Scientist: The target is UPF0310 protein SAMN04488554_3672, from Actinomycetota.

Target sequence: MTYWVNTVCLDHARVGVREGIVQADHGKPDRLRRLARGDGIVLYSPRTSMRSGTPVQEFTALGHVTDEECYQVQLTATFHPWRRHVNWYRVDPAPVAGLRDRLSFVPEGRSWGMPFRRGLLTIPAADFATIARAMNSSPAMGWAARCRPNELEPRRSSGRRRTVRS

Starting minibinder: MSIDEVLEEAMPHIKAAFQKKGVSDKKAERLVRRIRERLRELHEEKGISPSNIALAAVLIIISIEQQ

Colleague: Every structure and outcome here is a computed prediction, not a laboratory measurement.

Scientist: Is binding preserved, improved or reduced with aspartate in place of the binder's Asn52, isoleucine in place of Ala54 and glutamate in place of Ile60?

Colleague: Greatly reduced, the prediction says. No reliable complex forms. Ile60 normally rests on target Trp143 and Ala144, so burying a charge there may be costly, though the mutations aren't separated.

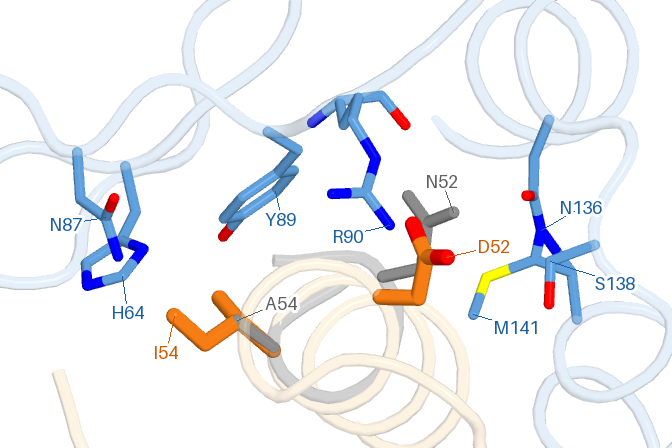
Aspartate and isoleucine at binder positions 52 and 54 near target Asn136 and Tyr89, with old side chains gray, new ones orange and target residues blue. Throughout, dashed lines are the polar contacts of just the one model drawn; a bond that most other predictions lack is treated as absent in the text.

Scientist: Would proline in place of Ser49, isoleucine in place of Val58 and valine in place of Ile62 improve on our reference, still the starting design?

Colleague: No, a large predicted setback. Ile58 adds target His64 and Tyr89, but the shorter Val62 loses target Ala129, and binder Ser51 loses its hydrogen bond to target Arg90's backbone.

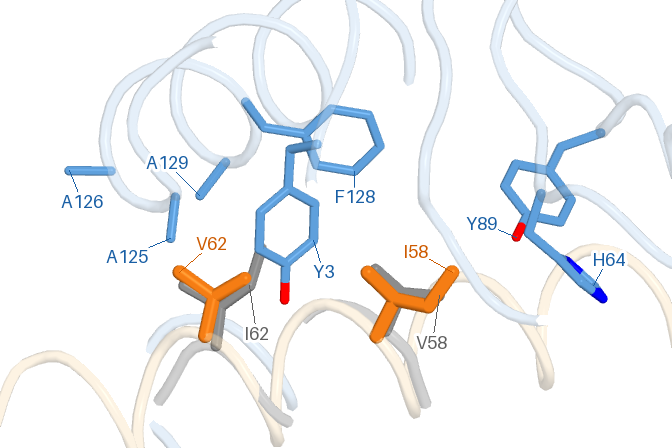
Isoleucine and valine at binder positions 58 and 62, with target Phe128 and Ala129.

Scientist: Is proline in place of Arg38, with methionine in place of Leu59 and glutamine in place of Ser63, a gain or a loss?

Colleague: A predicted gain, and this becomes the reference. Gln63 reaches further than serine, hydrogen-bonding to target Ala144's backbone and touching Pro149. Met59 trades target Ala144 for Arg133, while Pro38 keeps target Trp143. Any of them may contribute.

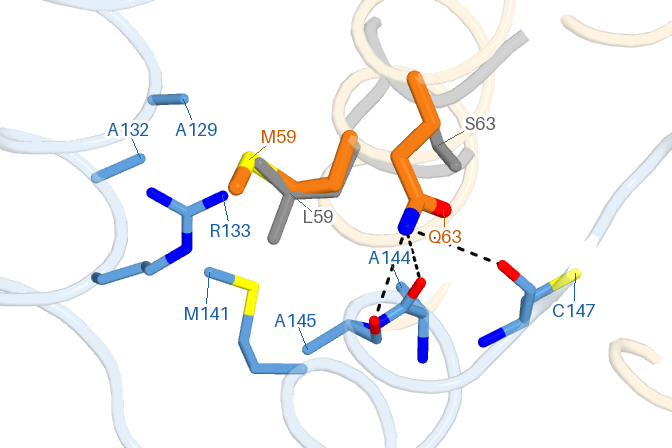
Methionine and glutamine at binder positions 59 and 63, with target Arg133 and Ala144.

Scientist: True or false: glutamine in place of Arg34, phenylalanine in place of Val58 and leucine in place of Gln66 strengthen binding.

Colleague: False; predicted binding is essentially unchanged, so the reference stays. Phe58 nestles among target Met1, Tyr3, Gly40, His64 and Phe128, and Leu66 meets target Ala125 and Ala126. Losses may offset that: Gln34 loosens from target Leu152, and binder Glu65 drops its hydrogen bond to target Met1.

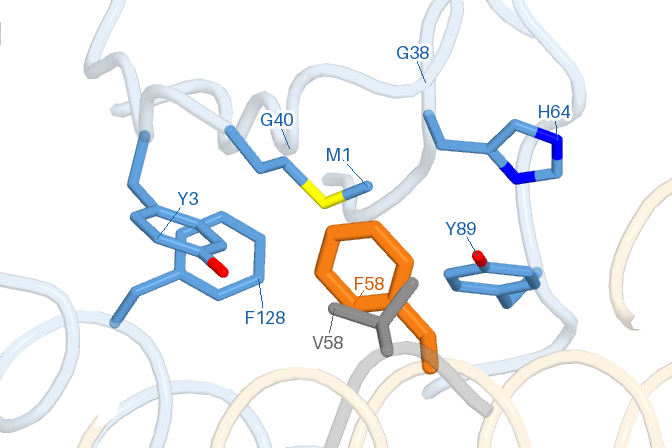
Phenylalanine in place of binder Val58, with target Tyr3, His64 and Phe128.

Scientist: Phenylalanine in place of Leu39, aspartate in place of Ser51 and valine in place of Ala54: upgrade or downgrade?

Colleague: A steep computed downgrade. Phe39 keeps target Trp143 and Val54 adds target His64, but position 51 switches its hydrogen bond from target Arg90 to Asn87. Binder Glu9 also loses its salt bridge with target Arg37.

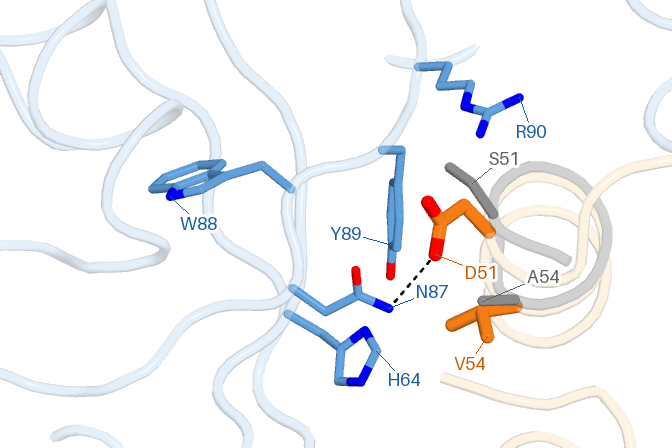
Aspartate and valine at binder positions 51 and 54, with target Asn87, Tyr89 and Arg90.

Scientist: Are leucine in place of Arg34, serine in place of Asn52 and arginine in place of Leu55 likely to strengthen binding?

Colleague: No, they're expected to weaken it greatly, leaving no dependable placement. Leu55 sits among target Leu62, Tyr89, Asn136 and Met141, a largely nonpolar pocket that probably resists a charge.

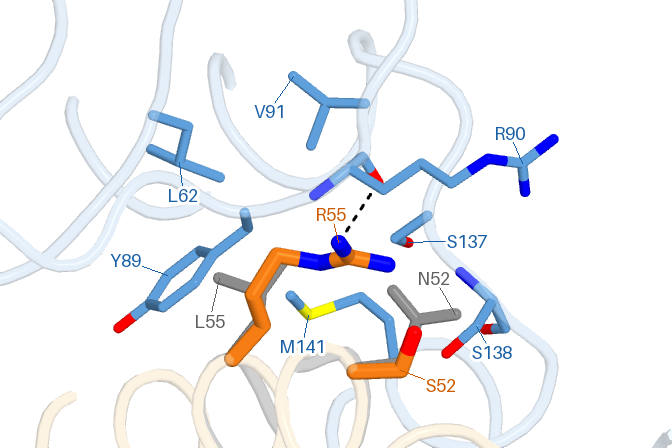
Serine and arginine at binder positions 52 and 55, with target Tyr89 and Met141.

Scientist: How does binding fare with tyrosine in place of Val58, tryptophan in place of Met59 and phenylalanine in place of Glu65?

Colleague: It's sharply reduced in the prediction, with no trustworthy arrangement. The rings may crowd the binder's third helix against the target, and phenylalanine cannot reproduce Glu65's hydrogen bonds to target Met1 and Tyr3.

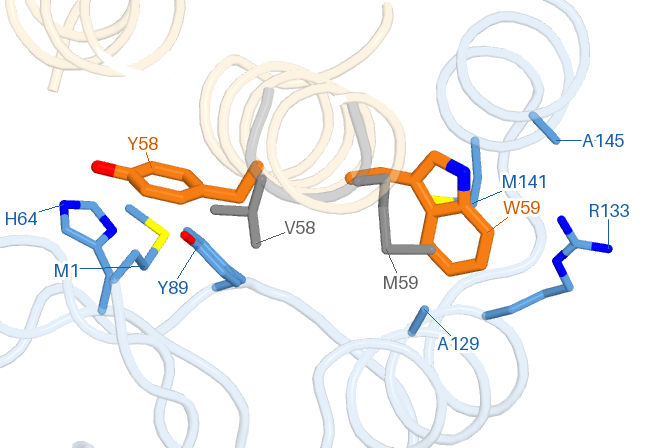
Tyrosine and tryptophan at binder positions 58 and 59, with target His64 and Met141.

Scientist: Would glutamine in place of Leu55, arginine in place of Glu65 and leucine in place of Gln67 improve the reference?

Colleague: No, a major modelled setback, and the docking is uncertain. Plausibly, polar glutamine suits Leu55's pocket poorly, and arginine disrupts Glu65's hydrogen bonds.

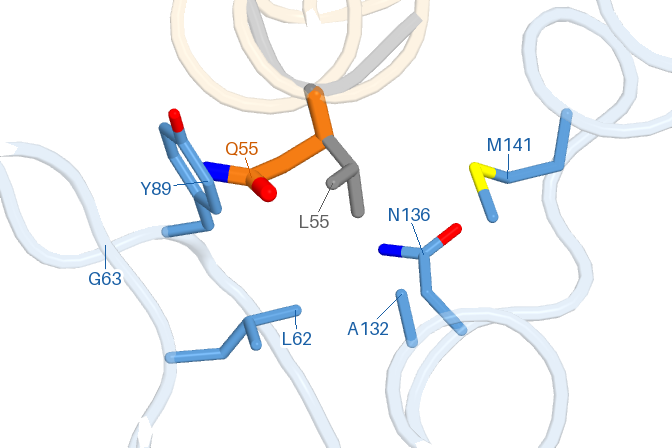
Glutamine in place of binder Leu55, overlaid on the reference pose, with target Leu62, Tyr89 and Met141.

Scientist: Gain or loss: aspartate in place of Glu9, glutamine in place of Lys27 and isoleucine in place of Met59?

Colleague: A predicted loss. Asp9 keeps the salt bridge to target Arg37, and position 27 has no lasting contact either way. Ile59 exchanges target Arg133 for Ala144; perhaps its branched chain fits less well than flexible methionine.

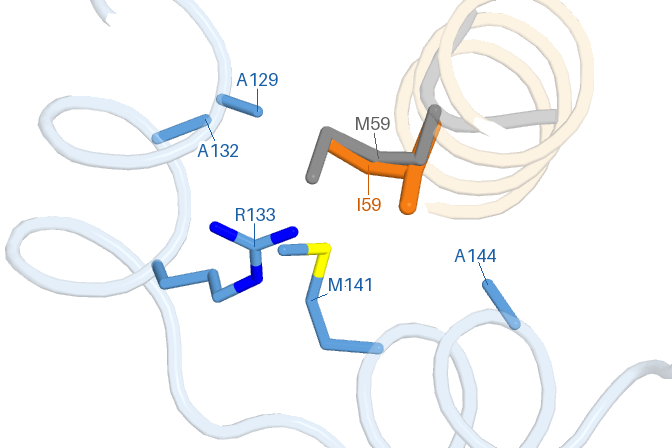
Isoleucine in place of binder Met59, with target Arg133 and Ala144.

Scientist: True or false: threonine in place of Glu9, aspartate in place of Asn52 and serine in place of Gln63 strengthen binding.

Colleague: False; computed binding gets weaker. Asp52 hydrogen-bonds to target Asn136 and Ser138, but Thr9 gives up the salt bridge, and the short Ser63 misses target Ala144 and Pro149.

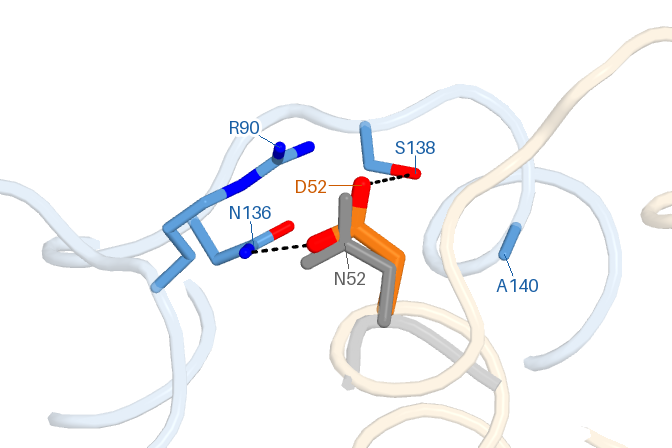
Aspartate in place of binder Asn52, with target Asn136 and Ser138.

Scientist: Is lysine in place of His13, with valine in place of Ile35 and tryptophan in place of Met59, an upgrade or a downgrade?

Colleague: A large predicted downgrade. Trp59 adds target Ala144 and Ala145, yet Lys13 loses target Met1 and Val35 only grazes target Leu152. The bulky ring may gain contacts at the expense of fit elsewhere.

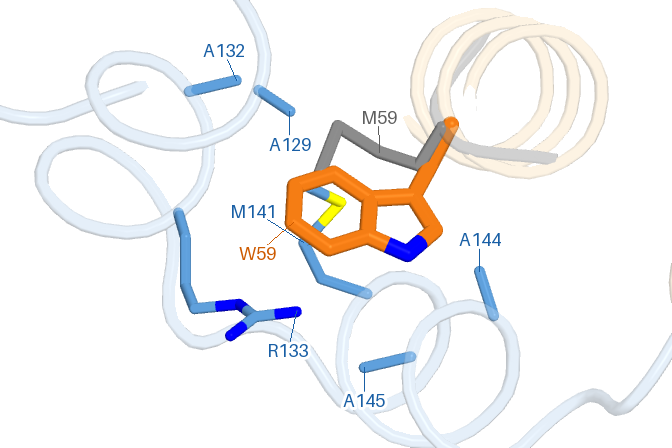
Tryptophan in place of binder Met59, with target Ala144 and Ala145.

Scientist: Are asparagine in place of Glu9, glutamate in place of Lys46 and lysine in place of Val58 likely to help?

Colleague: No, modelled binding is much weaker, without a credible complex. Asparagine cannot form Glu9's salt bridge, and Lys58 would probably put a charge beside target Tyr3 and Phe128.

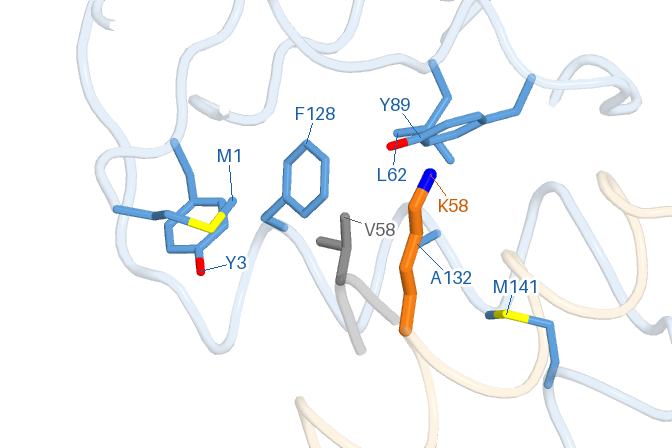
Lysine in place of binder Val58, overlaid on the reference pose, with target Tyr3 and Phe128.

Scientist: Is binding preserved, improved or reduced with valine in place of Leu31 and leucine in place of both Ile48 and Ser51?

Colleague: Predicted to be heavily reduced. Val31 meets target Leu152, and position 48 shifts from target Pro139 to Ala140. Leu51 lacks serine's hydroxyl, and binder Asn52 takes over the bond to target Arg90, abandoning Asn136 and Ser138. That reshuffling may be the cost.

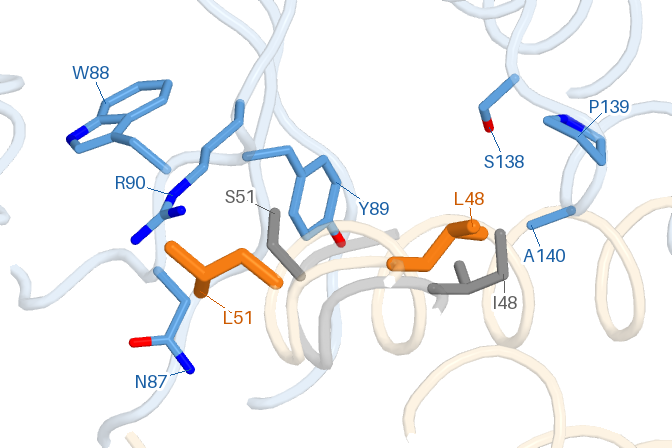
Leucines at binder positions 48 and 51, with target Asn87, Arg90 and Ala140.

Scientist: Would tryptophan in place of Leu42, phenylalanine in place of Ile53 and lysine in place of Glu65 make a better design?

Colleague: No, a severe computed setback, with no settled binding position. Tryptophan may overfill Leu42's spot against target Ala140 and Trp143, while lysine cannot accept hydrogen bonds as Glu65 does.

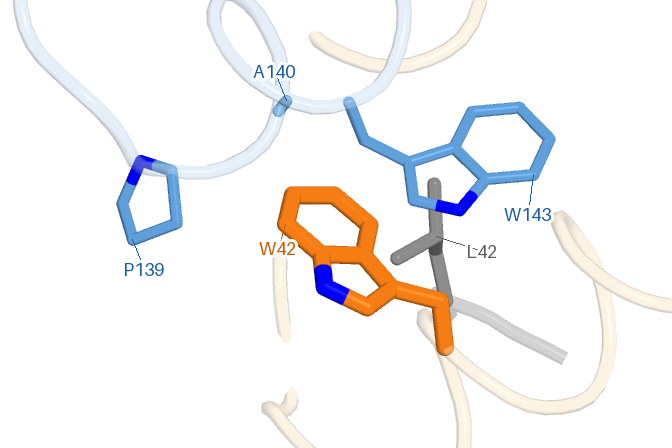
Tryptophan in place of binder Leu42, with target Ala140 and Trp143.

Scientist: Glycine in place of Pro38, glutamine in place of Ala54 and valine in place of Ile62: gain or loss?

Colleague: A big predicted loss. Gln54 adds target His64, but Gly38 scarcely reaches target Trp143, and Val62 again misses target Ala129.

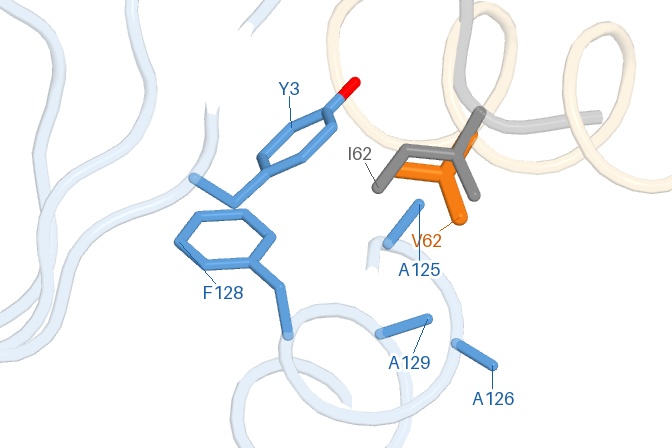
Valine in place of binder Ile62, with target Tyr3, Ala125 and Ala129.

Scientist: True or false: phenylalanine in place of His13, methionine in place of Val58 and leucine in place of Gln66 strengthen binding.

Colleague: True, predicted binding improves, and all three are kept. Phe13 adds target Arg37 to Met1 and Gly38. Met58 settles against target Met1 and His64, and Leu66 against target Ala126, where their predecessors make only glancing contact. Binder Glu9 swaps its salt bridge for a hydrogen bond to target His64, and binder Arg30 pairs with target Glu153. Fuller nonpolar packing plausibly helps, though no single mutation is isolated.

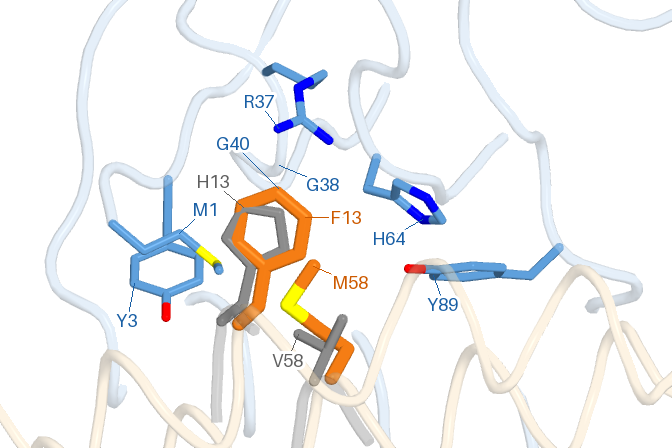
Phenylalanine and methionine at binder positions 13 and 58, with target Met1, Arg37 and His64.

Scientist: Which design is best overall?

Colleague: That one, predicted to be far better than the start. It carries Phe13, Pro38, Met58, Met59, Gln63 and Leu66.

Final sequence: MSIDEVLEEAMPFIKAAFQKKGVSDKKAERLVRRIREPLRELHEEKGISPSNIALAAMMIIIQIELQ

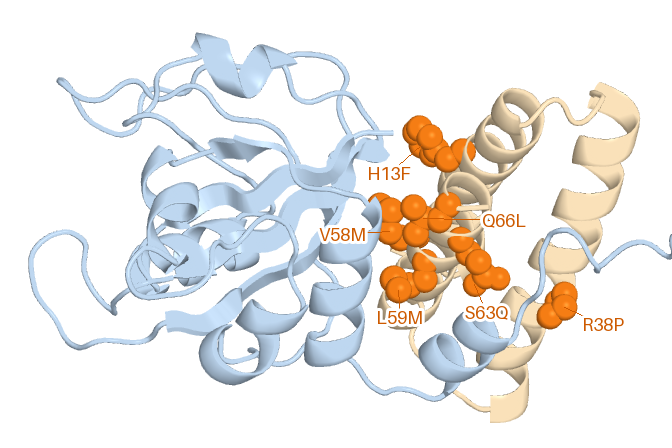
The final complex, target pale blue and binder pale orange, with side chains changed from the start as orange spheres.

Scientist: What does this target want from a binder?

Colleague: The predictions favor a largely nonpolar third helix: leucine at 55 against target Tyr89 and Met141, flexible methionines at 58 and 59, and isoleucine at 62 reaching target Ala129. Around these, binder Ser51, Asn52, Gln63 and Glu65 hydrogen-bond to target Arg90, Asn136, Ala144 and Tyr3, respectively. Nonpolar binder residues 38, 39, 42 and 60 cover target Trp143, and Phe13 covers target Met1 and Gly38.

Because the mutations come in groups, individual lessons are inferences. Still, the predictions disfavor designs with charge at 55, 58 or 60, tryptophan at 42 or 59, valine at 62, or replacements for Ser51 or Glu65.